The target is the GrdX protein from Proteiniborus sp. DW1.

Target sequence: MEKVIITNNPLIKEKFASTYEVELYHKDYLGVLETVRDKIHLGHELLSHPLAGSIKPNETPYRTILISKNKKQLDMKSLTIIESAIETTKKFIANRPTPDWKDIALFDFQTVDLSLIENVLSNLI

Starting nanobody, numbered sequentially along the chain rather than by an antibody scheme: EVQLVESGGGVVQPGGSLRLSCVASRITVPYATMAWYRQTPGNQRDWLATILRTGMMLYADSVKGRFTVSRDNAKNTVYLQMNSLRPEDTALYYCRDLKYDYWGQGTLVTVSS

Predicted complex (target, then binder):
């Protein structure tokens, strides 16, 4: 199955653009989830979970999500998952906004996001 | 040039424990984001755990609760404590400096009865 990487993390573009189709968006965490929701409405399917269990959605500014390249009928499973993830993210952000991290910490969160998608990619084949 | 040397691998029974060490040269471990990976033959390296410069520790779901990453600033060393080991934990284990993308040569862990 052909794959597209949807991300706001520039490190993902740097590391994977030669191997995968990477769409880099200048949006916050929630904006990435909403972009993926738009893709699902166009017929793309989720290939990875939109939330990571390893880090809370209000702690990190970065998110990377894998979707199908090919469009099909609207996948109700993907839509249910992304809507739940958006609602969860809104609740976490409303409880405690993402801290204004300094550049060193921002790079660290980029590397965490890279590690998470590396595991997703290694497990999908 | 940065060198990362892993040690502490070996043969252990299921349910056993091992502590891996990664000694770094020419970087200061307290100011580095360091990670542990493992690899079985024919597969890509899988991320296991990261210790951030801030001290935050993150784990892959497959090892959460069983593995603990830590560091000893005085020894310029990062550790991976592995408990409740299973046969599927058999792999070559690597440490990685995420900023400079350096890897060690690995230490072999075999979990078998």
């Amino acid at each position: 199955m052909e794959k597209v990487i949807i991300t706001n993390n520039p490190l993902i573009k740097e590391k994977f653009a030669s191997t995968y189709e990477v769409e880099l968006y200048h949006k916050d965490y929630l904006g990435v989830l909403e972009t993926v929701r738009d893709k699902i409405h166009l017929g793309h399917e989720l290939l990875s979970h939109p939330l990571a269990g390893s880090i809370k959605p209000n702690e990190t500014p970065y998110r990377t999500i894998l979707i199908s390249k090919n469009k099909k009928q609207l996948d109700m499973k993907s839509l249910t998952i992304i809507e739940s993830a958006i609602e969860t993210t809104k609740k976490f952000i409303a409880n405690r906004p993402t801290p204004d991290w300094k550049d060193i910490a921002l790079f660290d969160f980029q590397t965490v996001d890279l590690s998470l998608i590396e595991n997703v990619l290694s497990n999908l084949i | 040039e940065v060198q990362l040397v892993e040690s502490g691998g070996g043969v252990v029974q299921p349910g056993g424990s091992l502590r891996l060490s990664c000694v770094a040269s020419r970087i200061t471990v307290p100011y580095a984001t360091m990670a542990w990976y493992r690899q079985t033959p024919g597969n890509q390296r899988d991320w296991l755990a990261t210790i951030l410069r801030t001290g935050m520790m993150l784990y892959a779901d497959s090892v959460k609760g069983r593995f603990t990453v830590s560091r000893d600033n005085a020894k310029n060393t990062v550790y991976l404590q592995m408990n409740s080991l299973r046969p599927e934990d058999t792999a070559l284990y690597y440490c990685r400096d995420l900023k400079y993308d350096y890897w060690g040569q690995g230490t072999l862990v075999t979990v078998s009865s």

All structures and binding outcomes here come from computer prediction, and none has been measured in the laboratory.

The change A32T, in the binder's CDR1, is predicted to be unfavorable for binding. It replaces a methyl side chain with a larger, branched one bearing a hydroxyl. Neither the starting design nor the mutant is placed reliably on the target, so no contact can account for the difference. The starting design remains the running best.

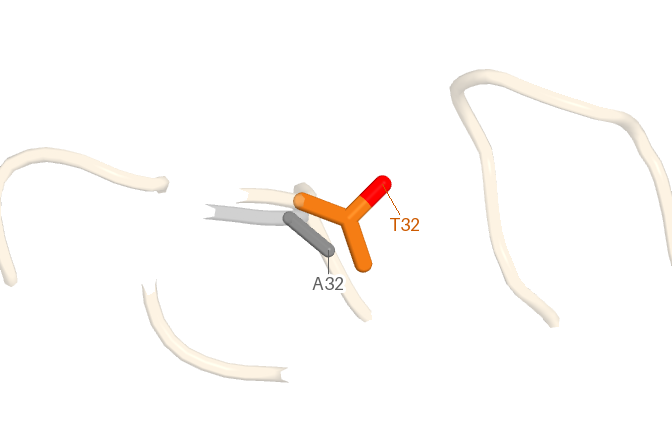
A32T is shown with no target residue near enough to draw; in the close-ups, the old side chain is gray, the new one orange and target residues blue. Here and below, any dashes link polar atoms that lie close in one sampled model; some don't hold up in repeat predictions, and the text doesn't count them.

Benchmarked against the running best, the T33R mutant ranks lower for predicted binding. The next CDR1 residue trades a compact threonine for a long, positively charged arginine. The binder's position stays uncertain, leaving it unclear whether length or charge is responsible, and Thr33 is kept.

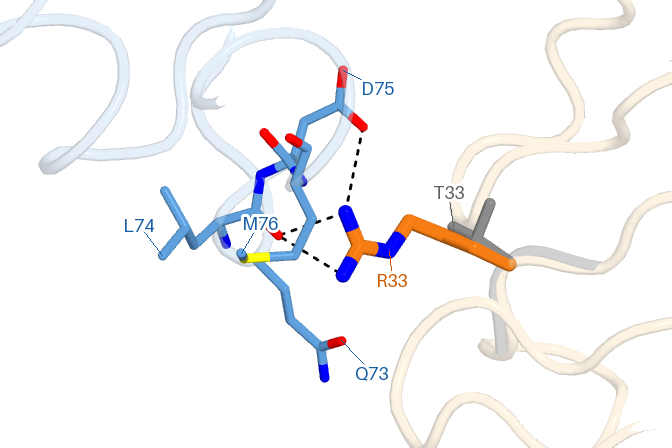
T33R is shown with the old binder laid onto the new pose, near target Gln73, Leu74, Asp75 and Met76.

In the T50N mutant, predicted recognition of the target is poorer. This CDR2 change exchanges a branched alcohol for a more polar amide. With no dependable model of either complex, the loss cannot be traced to the interface, and the change is dropped.

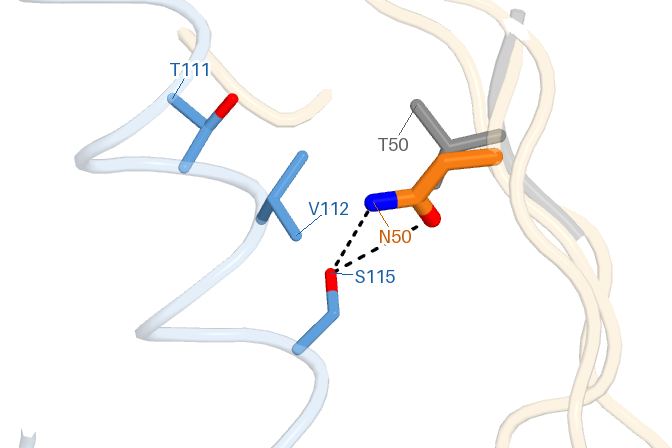
T50N is shown with target Thr111, Val112 and Ser115.

Predicted binding after T50S is worse than that of the running best. Serine keeps the hydroxyl of binder Thr50 and lacks only its methyl group. Both replacements remove the threonine's branch, which may help support CDR2, although the docking is too uncertain to confirm this. Thr50 stays.

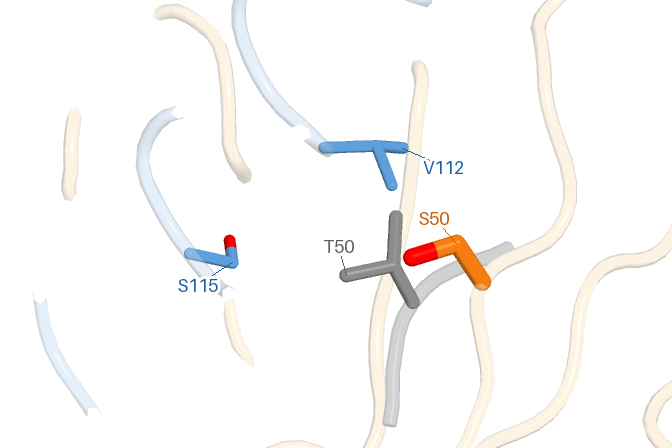
T50S is shown with target Val112 and Ser115.

The change L98Y has an unfavorable effect on predicted binding. It puts a broad aromatic ring with a hydroxyl in place of an aliphatic side chain in CDR3. The binder still finds no well-defined site, and Leu98 is retained.

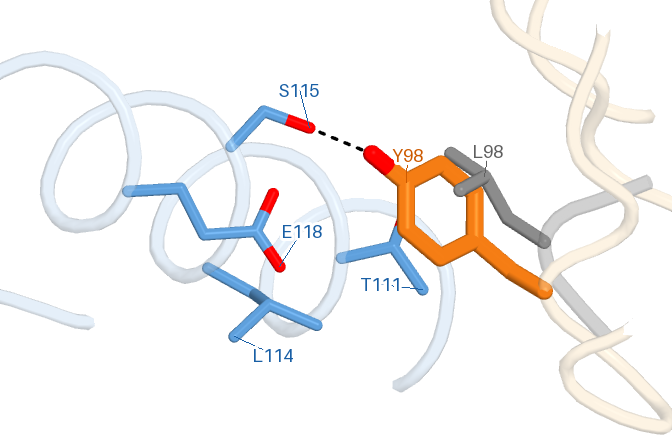
L98Y is shown with target Thr111, Leu114, Ser115 and Glu118.

Set against the running best, the L98F mutant ranks lower for computed binding. Phenylalanine is tyrosine without the hydroxyl, so the two results together suggest that the ring itself is a poor fit at binder position 98. No trustworthy contacts are available to test that inference, and the change is discarded.

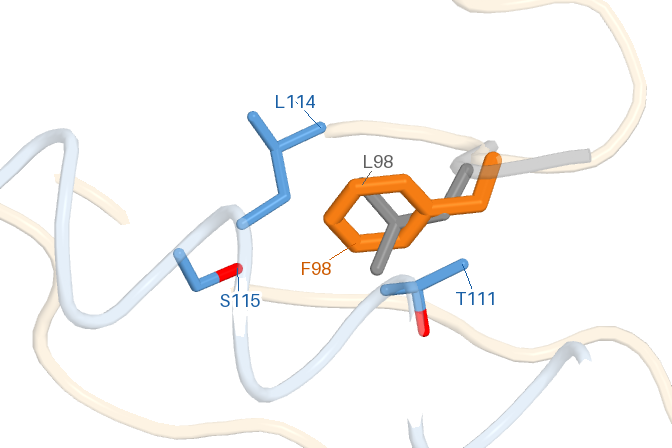
L98F is shown with target Thr111, Leu114 and Ser115.

In the Y59L mutant, recognition of the target is expected to be poorer. Here binder CDR2 gives up an aromatic ring and its hydroxyl for a smaller aliphatic group. The placement is unresolved before and after, so the result has no structural explanation. The starting design is still the running best.

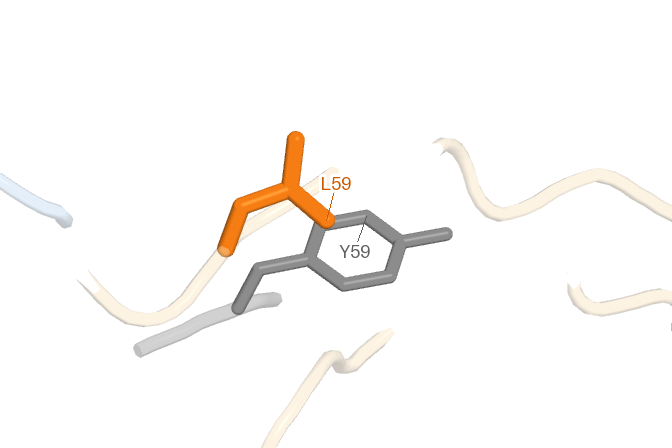
Y59L is shown with no target residue within drawing range.

Modelled binding after T33V is far better than that of the running best. The binder now settles into a defined position, with its Val33 resting against Asp108 on a target helix. Valine has nearly the shape of threonine, with a methyl in place of the hydroxyl. A plausible reading is that this site suits a small nonpolar group, which costs less to bury than a hydroxyl. That also fits the poorer result with arginine, even though the neighboring target residue is acidic. T33V is carried forward.

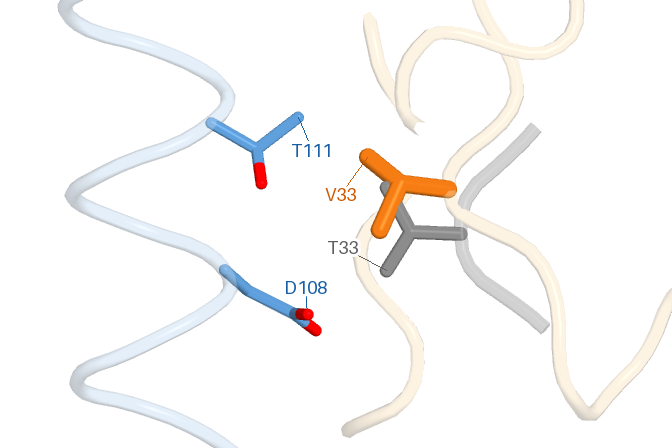
T33V is shown with target Asp108 and Thr111.

The change L52Y is predicted to be strongly unfavorable for binding. In the running best, Leu52 of CDR2 nestles against target Asp108, Phe109 and Val112, a largely hydrophobic patch of helical surface. With tyrosine there, the complex no longer has a reliable arrangement. The longer, rigid side chain probably cannot fit the space that leucine fills, so Leu52 is kept.

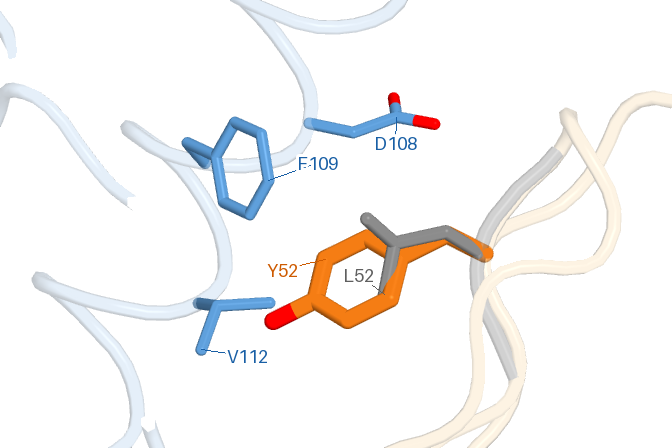
The L52Y mutant is laid onto the earlier design's pose, with target Asp108, Phe109 and Val112.

Compared with the running best, the T28L mutant ranks about equally for predicted binding. Neither threonine nor leucine at this CDR1 position makes a lasting contact with the target. Extra hydrophobic surface presumably offers little when it has nothing to lie against, and the change is not adopted.

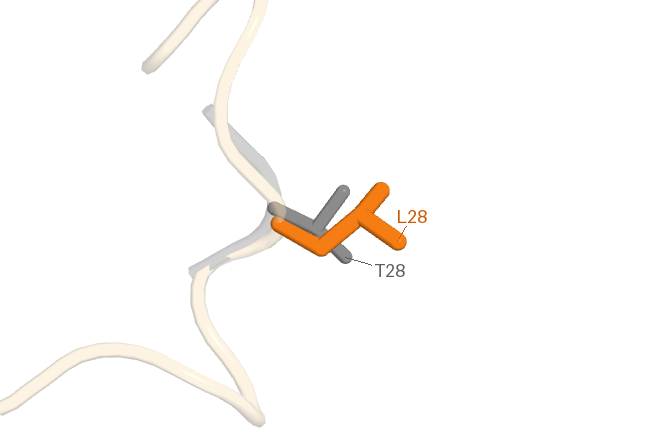
T28L is shown with no target residue close enough to appear.

In the T50N mutant, now built on the design carrying Val33, predicted recognition of the target is poorer. Binder Thr50 only grazes target Val112, while Asn50 brushes both Val112 and Ser115 without engaging either firmly. Such faint contacts do not explain the loss. As with the earlier asparagine and serine mutants, the missing branch may matter more to the binder's own structure than to the interface. Thr50 is again retained.

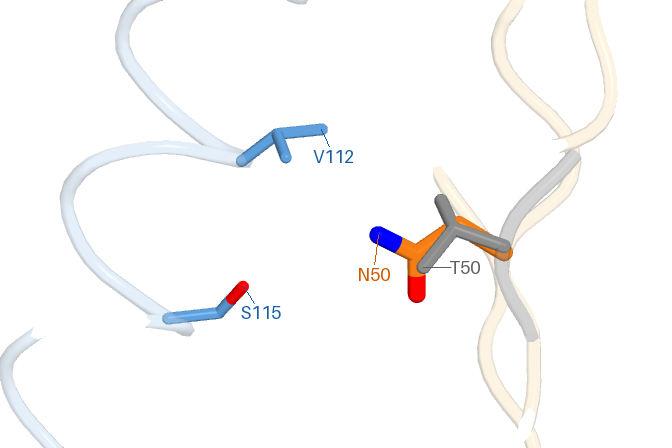
T50N is shown with target Val112 and Ser115.

Computed binding after T54I is better than that of the running best. Thr54 in binder CDR2 touches target Ala105. Isoleucine keeps that contact and also reaches Trp101, in a target loop. It preserves the branching of threonine while replacing the hydroxyl with a longer hydrocarbon arm, which likely makes a better partner for the alanine methyl and the indole ring. T54I joins T33V in the running best.

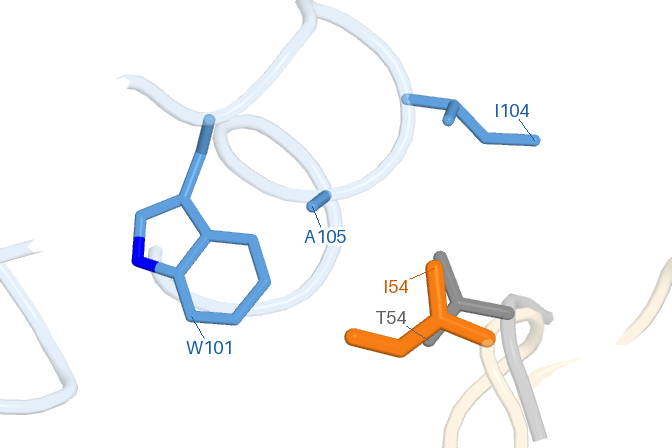
T54I is shown with target Trp101, Ile104 and Ala105.

The change M56Y has a favorable effect on predicted binding. Met56 in binder CDR2 lies against target Trp101 and Phe109. Tyrosine retains both aromatic neighbors and adds contact with target Glu59, including a hydrogen bond. It appears to suit a site that is aromatic along one side and acidic at its edge.

The surrounding interface also shifts. Binder Asp61 now meets target Ser54 and forms a backbone hydrogen bond with it, and binder Leu58 exchanges target Ile55 for Phe109. Binder Trp47 loses touch with target Leu116, as does binder Leu52 with target Val112. The gain may therefore reflect this adjustment as well as the new bond to Glu59. M56Y is carried forward with T33V and T54I.

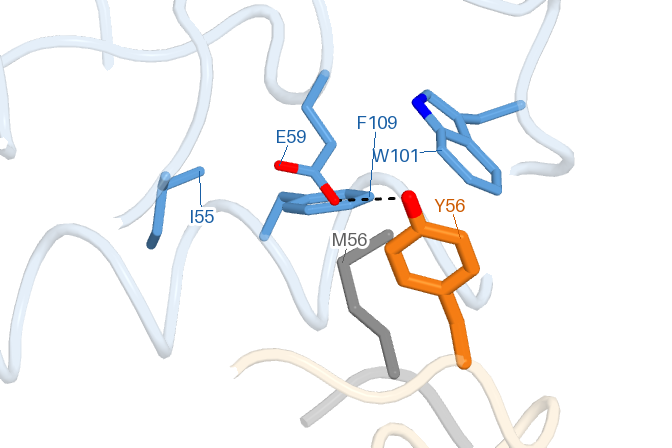
M56Y is shown with target Ile55, Glu59, Trp101 and Phe109.

Benchmarked against the running best, the L58T mutant ranks lower for modelled binding. Leu58 in CDR2 covers target Phe109 and Val112. Threonine leaves them for a target loop, where it touches Ile55 and hydrogen bonds to Ser54 and the Ile55 backbone. Binder Trp47 regains target Leu116, but binder Tyr56 loses its bond to target Glu59, and binder Asp61 parts from target Ser54. The new hydrogen bonds apparently do not repay the lost hydrophobic cover and the displaced bonds nearby. Leu58 stays.

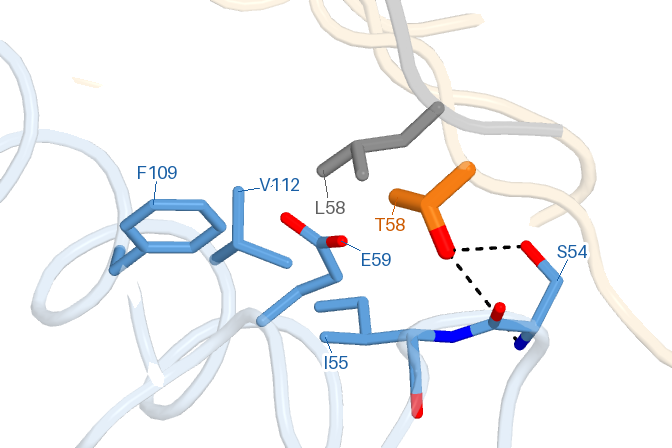
L58T is shown with target Ser54, Ile55, Glu59, Phe109 and Val112.

In the L98I mutant, predicted recognition of the target is much poorer. Binder Leu98 sits against target Val112 and Ser115, whereas isoleucine meets Thr111 and Ser115. Elsewhere, binder Asp61 loses its contact and hydrogen bond with target Ser54. The two side chains are isomers, so shape is the likely cause: a branch next to the backbone may seat CDR3 differently and tilt the binder. The change is rejected.

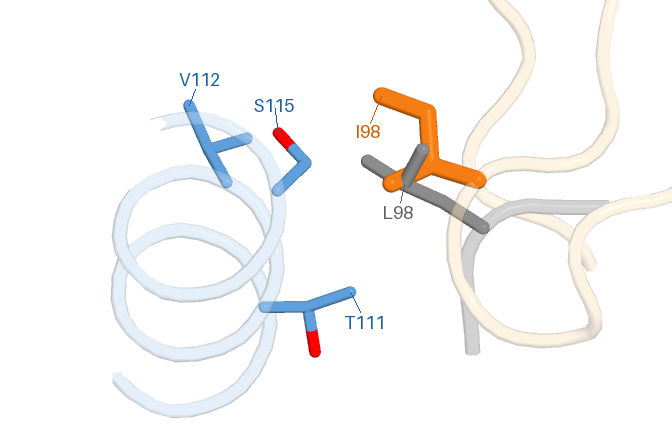
L98I is shown with target Thr111, Val112 and Ser115.

Predicted binding after Y56F is far worse than that of the running best. The binder's ring still lies against target Glu59, Trp101 and Phe109, but without a hydroxyl it cannot hydrogen bond to Glu59. Binder Asp61 also releases target Ser54, and binder Leu58 slips from target Phe109 back to Ile55. A new hydrogen bond from binder Arg53 to the backbone of target Ile104 does not compensate, nor does the return of binder Trp47 to target Leu116.

Because this mutant removes only the hydroxyl, it suggests that the advantage of tyrosine over methionine depends on that group and that a ring alone is insufficient. Tyr56 is kept.

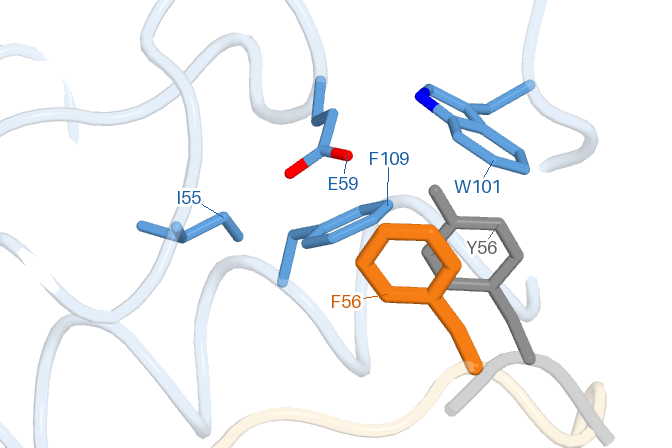
Y56F is shown with target Ile55, Glu59, Trp101 and Phe109.

The change L98Q is predicted to be roughly neutral for binding. Glutamine gives up leucine's contact with target Val112 but stays against Ser115 and hydrogen bonds to it. Binder Trp47 picks up target Leu116, and binder Lys99 rests more firmly on target Thr111. These gains seem to balance the loss.

Position 98 thus need not be hydrophobic. Leucine and glutamine both lack a ring or a branch next to the backbone, which may set them apart from tyrosine, phenylalanine and isoleucine. With no clear improvement, the running best keeps Leu98.

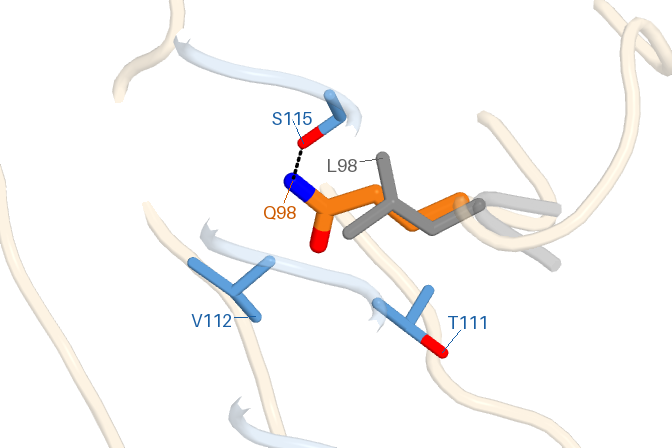
L98Q is shown with target Thr111, Val112 and Ser115.

Measured against the running best, the K99V mutant ranks far lower for predicted binding. Lysine and valine at this CDR3 position both merely skim target Thr111, so direct contact does not account for the drop. The visible losses are elsewhere: binder Leu98 leaves target Val112, and binder Asp61 separates from target Ser54. A short, branched residue may reshape the loop, or the positive charge may be missed near an acidic target surface. Lys99 is retained.

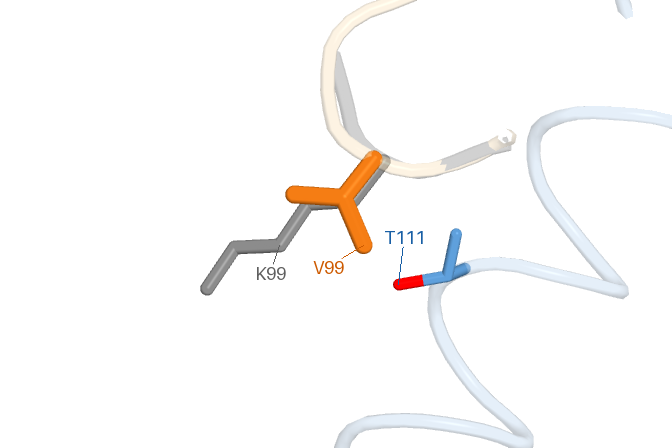
K99V is shown with target Thr111.

In the R96K mutant, computed recognition of the target is poorer. Arg96 in binder CDR3 forms a salt bridge with target Glu118, while lysine holds no steady contact. The charge is the same, so the bridge probably depends on the longer reach and broad guanidinium group of arginine. Arg96 stays.

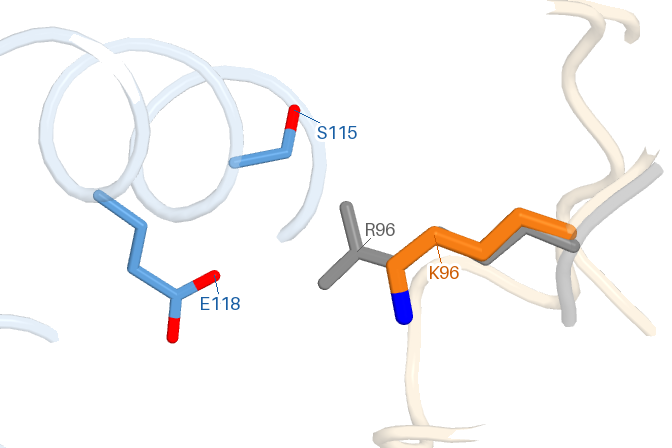
R96K is shown with target Ser115 and Glu118.

The best design overall is T33V+T54I+M56Y. Its predicted binding is far better than that of the starting nanobody, and its modelled interface is well defined.

Final sequence: EVQLVESGGGVVQPGGSLRLSCVASRITVPYAVMAWYRQTPGNQRDWLATILRIGYMLYADSVKGRFTVSRDNAKNTVYLQMNSLRPEDTALYYCRDLKYDYWGQGTLVTVSS

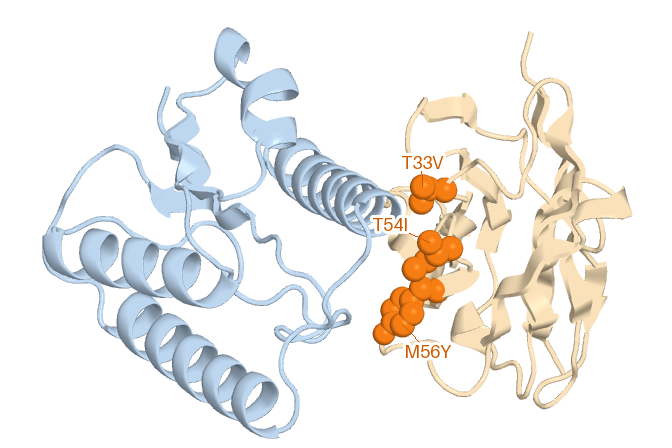
The whole final complex is shown with the target in pale blue, the binder in pale orange and the side chains that differ from the start as orange spheres.

For this target, the predictions favor close-fitting nonpolar side chains along the helical surface, mostly supplied by CDR2. Binder Val33 and Leu52 lie against target Asp108, Leu52 and Leu58 share target Phe109, and Leu58 extends to Val112. Binder Ile54 covers target Trp101 and Ala105. Position 56 is best served by tyrosine, whose ring meets target Trp101 and Phe109 while its hydroxyl reaches Glu59. At binder position 98, leucine and glutamine fare about equally beside target Ser115.

Polar contacts complete the modelled interface. Binder Arg96 pairs with target Glu118, and lysine does not substitute for it. Binder Arg53 leans on target Ile104 and engages Asp108 through a salt bridge and a backbone hydrogen bond, while framework residues Gln44 and Asp61 hydrogen bond to target Asn123 and Ser54, respectively. These residues are never changed in the mutants, so their importance is inferred, although the Asp61 contact disappears in several of the poorer ones.

The predictions disfavor arginine at binder position 33, tyrosine at 52, phenylalanine at 56 and threonine at 58, as well as isoleucine at 98 and, less certainly, aromatic rings there. They also favor keeping binder Thr50 and Lys99, whose replacements lower predicted binding even though these residues have little direct contact with the target.